# Fitting a minibinder to CrmE

An arginine, long and positively charged, sits on a strand at one side of this binding site on CrmE, a poxvirus protein that resembles TNF receptors. Beside it run loops dotted with serines and hydrophobic side chains. The binding effects and structures described here come from prediction, not from measurement.

The target sequence is: MYKYSNYILYLLILVTVARSSDSKCGVSEYYNKEHDICCRLCPAGSYAEQLCTKDNDTVCNQCPPNTFLSIPNYISSCLSCRGKCINDHVEDKPCTATSNRICKCKENKTCVLKTYDNSCRVCI

The 72-residue starting minibinder is: NKLEQLKNKFKQQKDQIKNIPGFSVKSAKKLLEEIQDEVVDEMEKVPADAEEERKQLVDLFVEIYEVIKSLQ

Structure prediction before any mutation:
């Protein structure tokens, strides 16, 4: 009886996952639980100024300067780009509406601490 | 304040993972890492005597880390 309870729990989890994967929302959409509808995502480089309602789809606006969102989304504001590359750092890639600023070390300096996307935090 | 903005972005990212069909683990991890990176940037701006604010930013960093880890 105890051994089969683990199998029953696993089967219930699989059924639950299968039902959530039966979402009728398409590519580039999200499910809005509050209104029980599918709504468009804002494209990369834009944010959701207002989420959708039954009467209006998602209202999207361009990320302001020095901010970005790298993928389609329904987030209410863009992320801040890293600050300017100063001191021992020089810019490797610029801040754009879709991508963060990347800093690298000046010539003859060595990077000793990197971010997840290979921007350098500390040069020595 | 900036801390509350970062908490809201983190909450919205968690909601996005749940509500976008077929949202990849790589995309979810990338978005969470982007928010976590902004938390680190904010921690670098906190004055030395703002111990409570720094603690709250560290707590947020750890919470995001745990969610990223759970996506593995």
């Amino acid at each position: 009886m105890y051994k089969y309870s683990n199998y029953i729990l696993y089967l219930l989890i699989l059924v639950t996952v299968a039902r959530s994967s039966d979402s009728k929302c398409g590519v580039s959409e999200y499910y809005n639980k509050e209104h029980d509808i599918c709504c468009r995502l804002c494209p990369a480089g834009s944010y959701a100024e207002q989420l959708c309602t039954k009467d209006n789809d998602t209202v999207c606006n361009q990320c302001p300067p020095n901010t970005f969102l790298s993928i389609p989304n329904y987030i209410s504001s863009c992320l801040s780009c890293r600050g300017k590359c100063i001191n021992d750092h020089v810019e490797d890639k610029p801040c754009t509406a879709t991508s963060n600023r990347i800093c690298k070390c000046k010539e003859n300096k060595t990077c000793v601490l990197k971010t997840y996307d290979n921007s350098c935090r500390v040069c020595i | 304040n900036k801390l509350e903005q970062l908490k809201n972005k983190f909450k919205q990212q968690k909601d996005q993972i749940k509500n976008i069909p077929g949202f990849s683990v790589k995309s979810a991890k990338k978005l969470l890492e982007e928010i976590q990176d902004e938390v680190v940037d904010e921690m670098e701006k906190v004055p030395a005597d703002a111990e409570e604010e720094r603690k709250q930013l560290v707590d947020l960093f750890v919470e995001i880390y745990e969610v990223i880890k759970s996506l593995q």

The binder's first helix lies along target residues Asn73 to Leu79, and its second runs from Ile71 past Tyr116 to that arginine, Arg121. Each design mutates the parent sequence, meaning the best one so far, and is compared with it.

## The second helix, from Ser70 to Arg121

The first design changes binder Glu33 to Leu and Glu34 to Tyr. Both glutamates rest against target Tyr116, and Glu34 also touches Phe68 and hydrogen-bonds to Ser70. The binder carrying this pair is predicted to underperform the parent by far. No reliable bound structure emerges. Losing the Ser70 bond may contribute, but the two mutations cannot be separated.

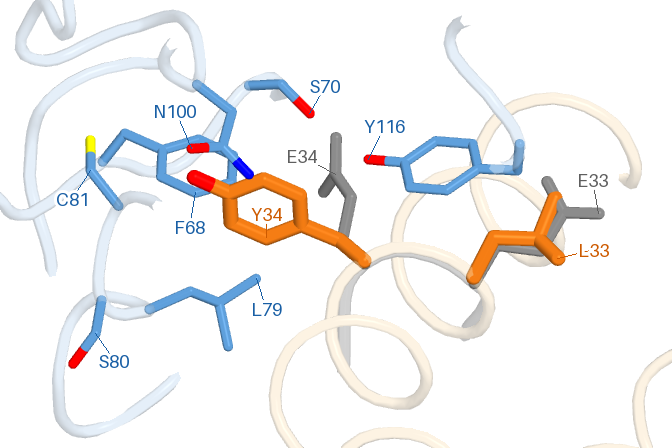
Glu33 to Leu and Glu34 to Tyr, overlaid on the parent's pose near target Phe68, Ser70 and Tyr116, with old side chains gray, new ones orange and target residues blue. In every panel, a dashed line is a polar contact in that particular model; only those that persist from model to model count as bonds in the text.

Binder Asp41 forms a salt bridge, a pairing of opposite charges, with target Arg121. Mutating Asp41 to Ser leaves a much weaker predicted binder, with no dependable placement on the target. Serine is small and uncharged, so the missing charge pair is the likely cause.

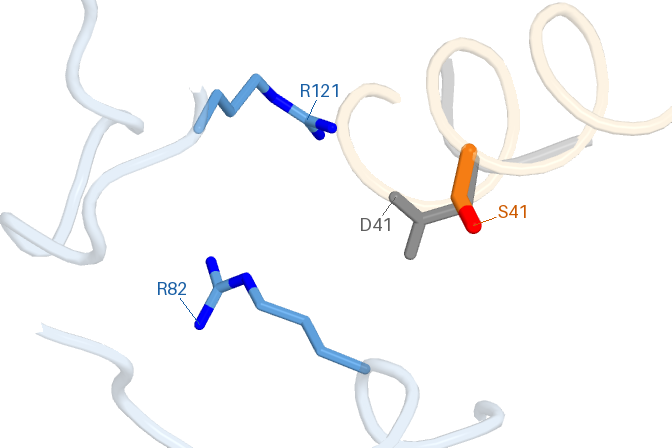
Asp41 to Ser, overlaid on the parent's pose near target Arg82 and Arg121.

Next comes Lys30 to Leu, at a binder position that only grazes target Ser70 and Tyr116. The computed effect on binding is a large reduction, and the complex again cannot be modelled with confidence. Such faint contacts do not explain the result.

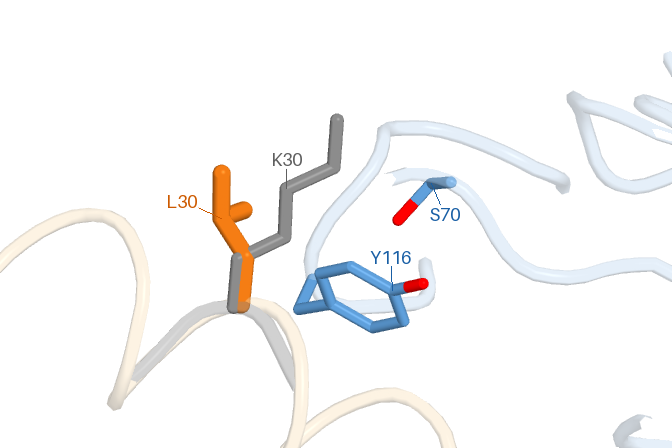
Lys30 to Leu, overlaid on the parent's pose beside target Ser70 and Tyr116.

Binder Glu44 also makes a salt bridge with target Arg121. Following Glu44 to Asp, predicted binding is reduced. The aspartate finds no stable contact, and binder Asp37 loses its backbone hydrogen bond to Arg121. The charge is unchanged, so the shorter side chain probably just fails to reach.

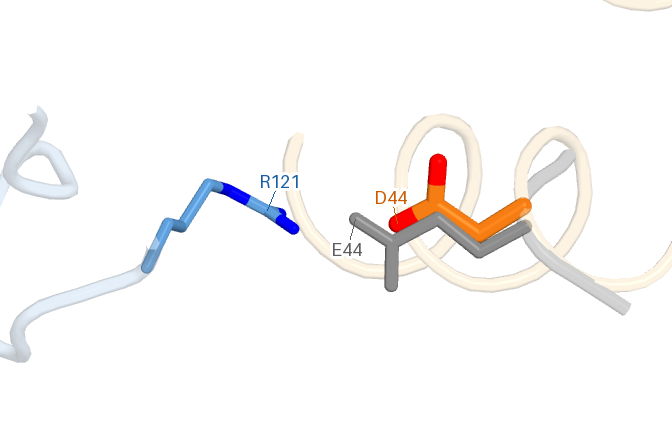
Glu44 to Asp, with target Arg121.

Binder Ile35 lies against target Leu79. With Ile35 to Ser, the design is expected to underperform the parent. Serine hardly meets Leu79, and binder Lys9 loses its packing there too, despite new contacts elsewhere. A small polar residue probably suits this hydrophobic spot, or the helix itself, less well.

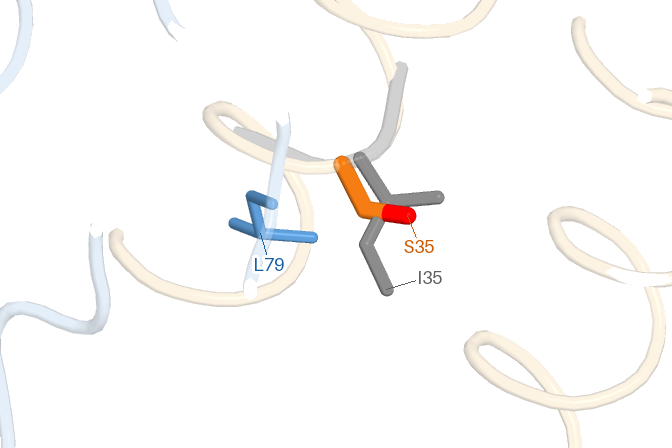
Ile35 to Ser, with target Leu79.

## Around Tyr74 and Ile71

This design pairs Asn19 to His with Glu44 to Asn. Binder Asn19 shares a backbone hydrogen bond with target Tyr31, and both packs against and hydrogen-bonds to Tyr74; Glu44 pairs with Arg121. With these mutations in place, the binder is predicted to hold the target far more loosely. Its position is too uncertain to read contacts from. Either the bulkier ring at 19 or the lost charge at 44 could be responsible.

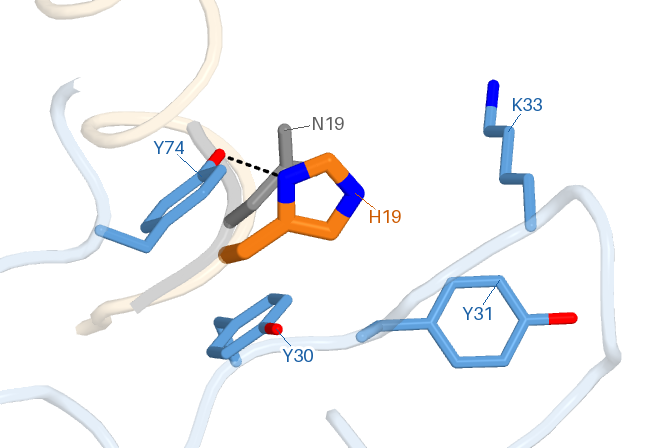
Asn19 to His, near target Tyr31, Lys33 and Tyr74.

Two mutations now face target Ile71: Ser27 to Asp and Leu31 to Met. Binder Ser27 brushes that residue, while Leu31 packs against it. The binder carrying both is predicted to outperform the parent by far, and it becomes the new parent sequence.

Asp27 now packs on Ile71, and Met31 spreads across Leu69, Ile71 and Ile75. Binder Lys9 also moves its hydrogen bond from the target's Cys78 backbone to Ser77. Flexible methionine plausibly covers this hydrophobic patch better than leucine, though the credit belongs to the pair.

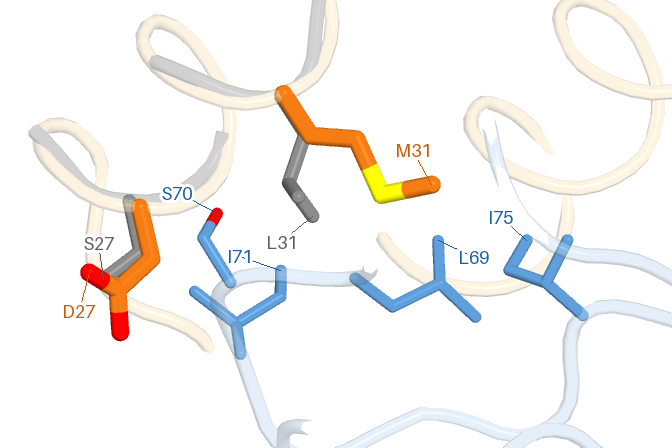
Ser27 to Asp and Leu31 to Met, with target Leu69, Ile71 and Ile75.

The next design combines Gln16 to Phe with Glu34 to Arg. Binder Gln16 lies along target Asn73, Tyr74 and Ile75, hydrogen-bonding with Tyr74, while Glu34 meets Phe68, Ser70 and Tyr116. Together the mutations leave a far weaker predicted binder, without a trustworthy bound structure. Phenylalanine has no side-chain hydrogen bonds to offer and arginine reverses a charge; either or both may matter.

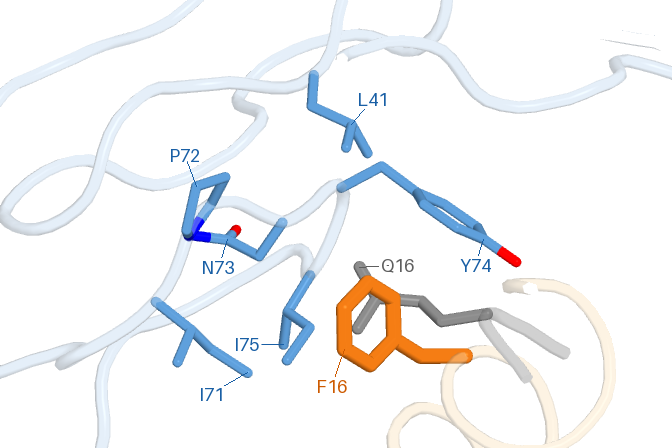
Gln16 to Phe, beside target Asn73, Tyr74 and Ile75.

Asn19 to Gln lengthens the binder residue that hydrogen-bonds to target Tyr31 and Tyr74, while keeping its amide. The modelled effect on binding is a steep reduction. Glutamine only skims Tyr31, Lys33 and Tyr74, and the hydrogen bonds at this position disappear. The spot seems to need asparagine's compact geometry, which would also fit the earlier histidine result.

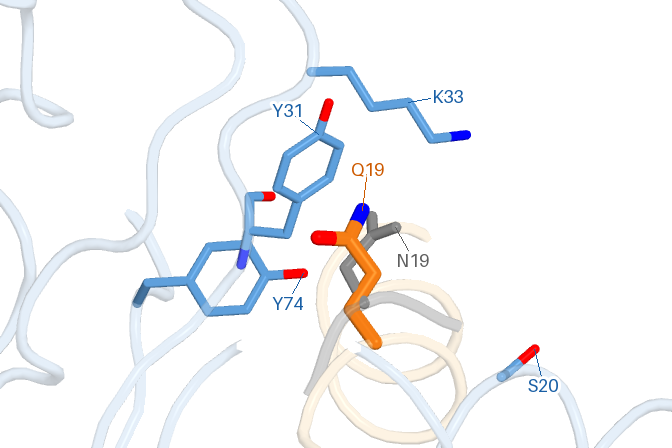
Asn19 to Gln, with target Tyr31, Lys33 and Tyr74.

Binder Met31 spans target Leu69, Ile71 and Ile75. Following Met31 to Val, computed binding is reduced. Valine keeps only Ile71, much like the original leucine. This suggests that a hydrophobic side chain here also needs length.

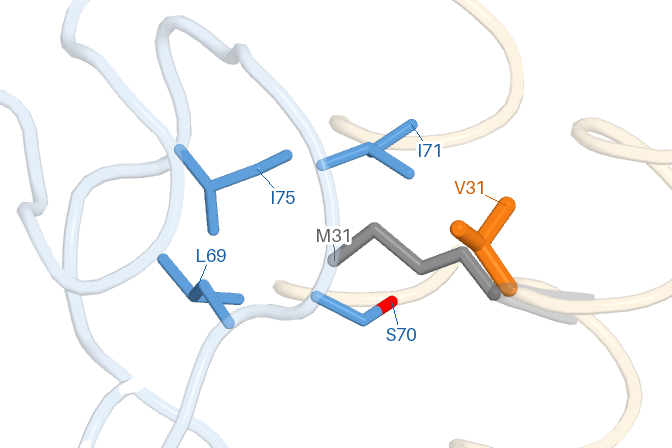
Met31 to Val, with target Leu69, Ile71 and Ile75.

## Beside Arg121 and Tyr116

Binder Val40 packs against target Arg121. With Val40 to Arg, the design is predicted to fall short of the parent. The new arginine still packs there but brings two positive charges close together, so repulsion is the likely cost. Some first-helix contacts with Tyr74 and Leu79 also slip.

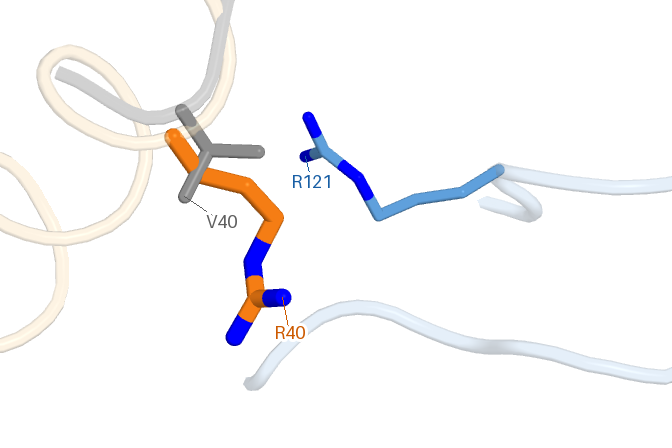
Val40 to Arg, with target Arg121.

Glu33 to Ser shrinks a binder residue resting on target Tyr116. This variant is expected to bind about as before, and the parent is kept. Serine still touches Tyr116, so glutamate's charge and length appear dispensable. Binder Lys9 switches its hydrogen bond back to the Cys78 backbone, evidently at little cost.

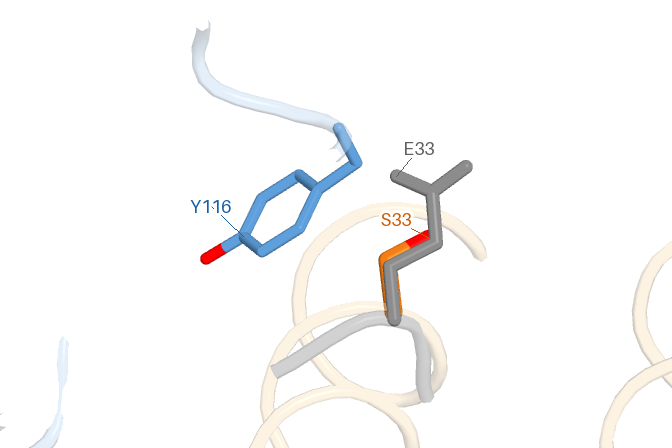
Glu33 to Ser, with target Tyr116.

## The loop from Ile75 to Leu79

This design makes Gln12 to Glu and returns Asp27 to Ser. Binder Gln12 packs on target Ile75 and hydrogen-bonds to the backbone and side chain of Ser76; Asp27 touches Ile71. The binder carrying both mutations is predicted to trail the parent by a wide margin.

Glu12 keeps the Ser76 bonds, but neither it nor Met31 packs on Ile75, and Ser27 scarcely reaches Ile71. Poorer coverage of the hydrophobic patch may be the reason, with neither mutation singled out.

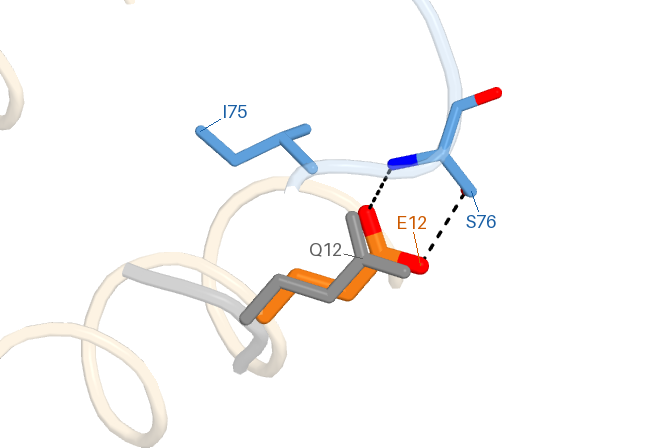
Gln12 to Glu, with target Ile75 and Ser76.

Binder Lys9 hydrogen-bonds to target Ser77 and packs against Ser77 and Leu79. Mutating Lys9 to Ile leaves a stronger predicted binder, which becomes the parent sequence. Isoleucine gives up the hydrogen bond and settles against Ile75 and Leu79. Lysine's bond has shifted partners from design to design, and nonpolar packing is probably worth more here.

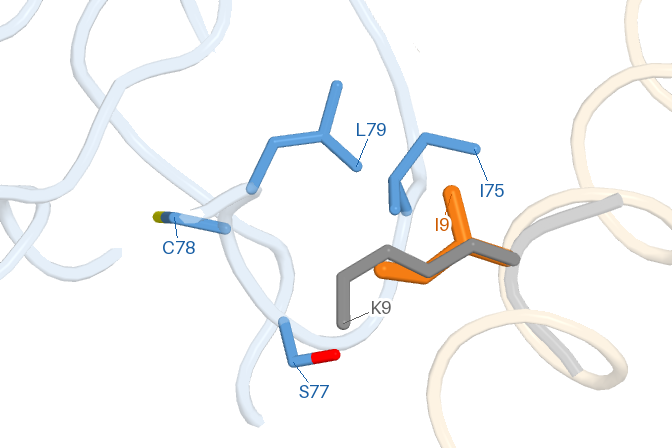
Lys9 to Ile, with target Ile75, Ser77 and Leu79.

Ile35 to Leu reshapes the binder side chain that meets target Leu79 from the second helix. The predicted effect on binding is roughly neutral, so Ile35 stays. Leucine makes only faint contact with Leu79, and Met31 loses Ile75. Serine also lost its hold on Leu79 but fared worse, so hydrophobic bulk or helix stability may matter more than that particular contact.

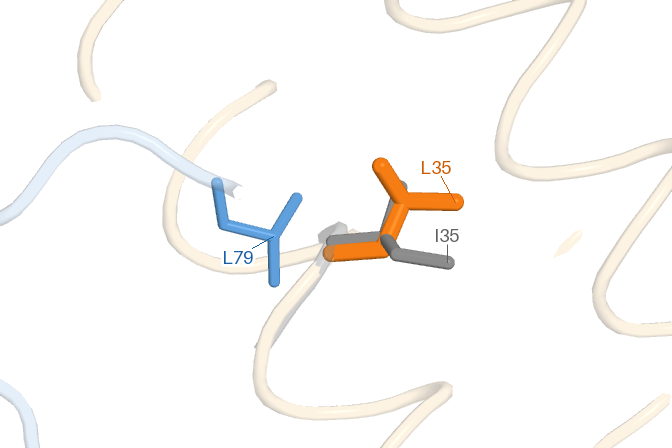
Ile35 to Leu, with target Leu79.

## Between Phe68 and Arg82

Here Glu33 to Leu accompanies Glu34 to Arg. Both binder glutamates touch target Tyr116, with Glu34 also packing on Phe68 and hydrogen-bonding to Ser70. Following these mutations, modelled binding is sharply reduced.

Leu33 stays on Tyr116. Arg34 packs on Phe68, Leu79 and Tyr116 and bonds to the Ser80 backbone, but it loses Ser70 and approaches positively charged Arg82. Every design replacing Glu34 loses the Ser70 bond or the pose altogether, while position 33 tolerates serine. That points toward Glu34, although it is never mutated alone.

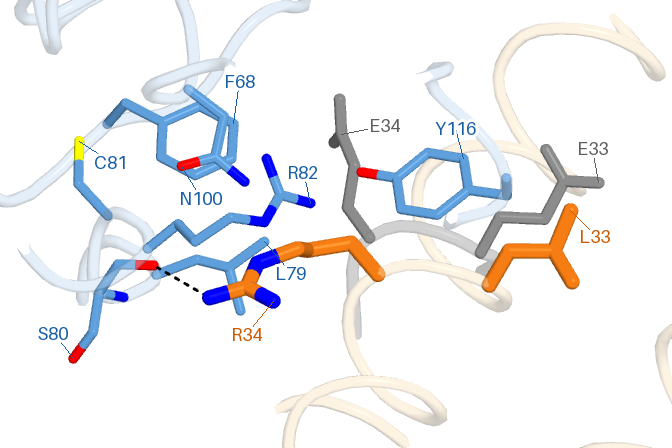
Glu33 to Leu and Glu34 to Arg, with target Phe68, Ser80, Arg82 and Tyr116.

Binder Asp37 forms salt bridges with target Arg82 and Arg121, packs on Tyr116 and makes a backbone hydrogen bond to Arg121. With Asp37 to Glu, the design is predicted to perform like the parent, which is retained. Glutamate keeps the salt bridges and adds packing on Arg82 and Thr115, but loses the backbone bond. Charge seems to count for more than length here.

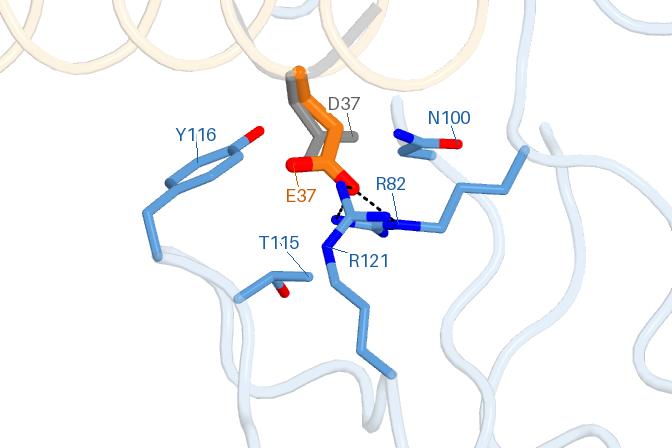
Asp37 to Glu, with target Arg82, Thr115, Tyr116 and Arg121.

## The interface as a whole

The best design carries Lys9 to Ile, Ser27 to Asp and Leu31 to Met. It is predicted to bind far better than the start, with a confidently modelled interface.

Its sequence is: NKLEQLKNIFKQQKDQIKNIPGFSVKDAKKMLEEIQDEVVDEMEKVPADAEEERKQLVDLFVEIYEVIKSLQ

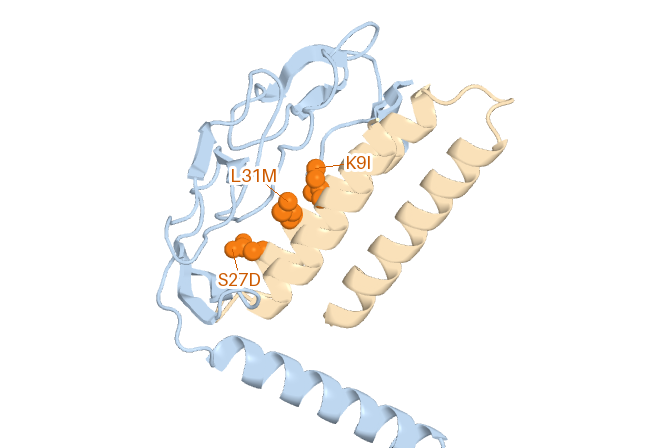
The final complex, with the target pale blue, the binder pale orange and side chains that differ from the start as orange spheres.

The predictions favor acidic binder residues around the target's arginines: Asp or Glu at 37, Asp at 41 and the longer Glu at 44, with uncharged Val40 alongside. Over target Ile71, Ile75 and Leu79 they favor hydrophobic coverage, supplied by Ile9, a long Met31 accompanied by Asp27, and Ile or Leu at 35.

They also favor keeping the binder's polar anchors, most clearly Asn19 at target Tyr31 and Tyr74. Gln12 at Ser76, Gln16 at Tyr74 and Glu34 at Ser70 look worth preserving too, though that evidence comes from paired mutations. Position 33 accepts serine, whereas Lys30 is best left alone despite its slight contact.

The changes to avoid, by these predictions, are positive charge beside target Arg82 or Arg121, shorter side chains at binder positions 31 and 44, serine at 35 or 41, and extra bulk at 19.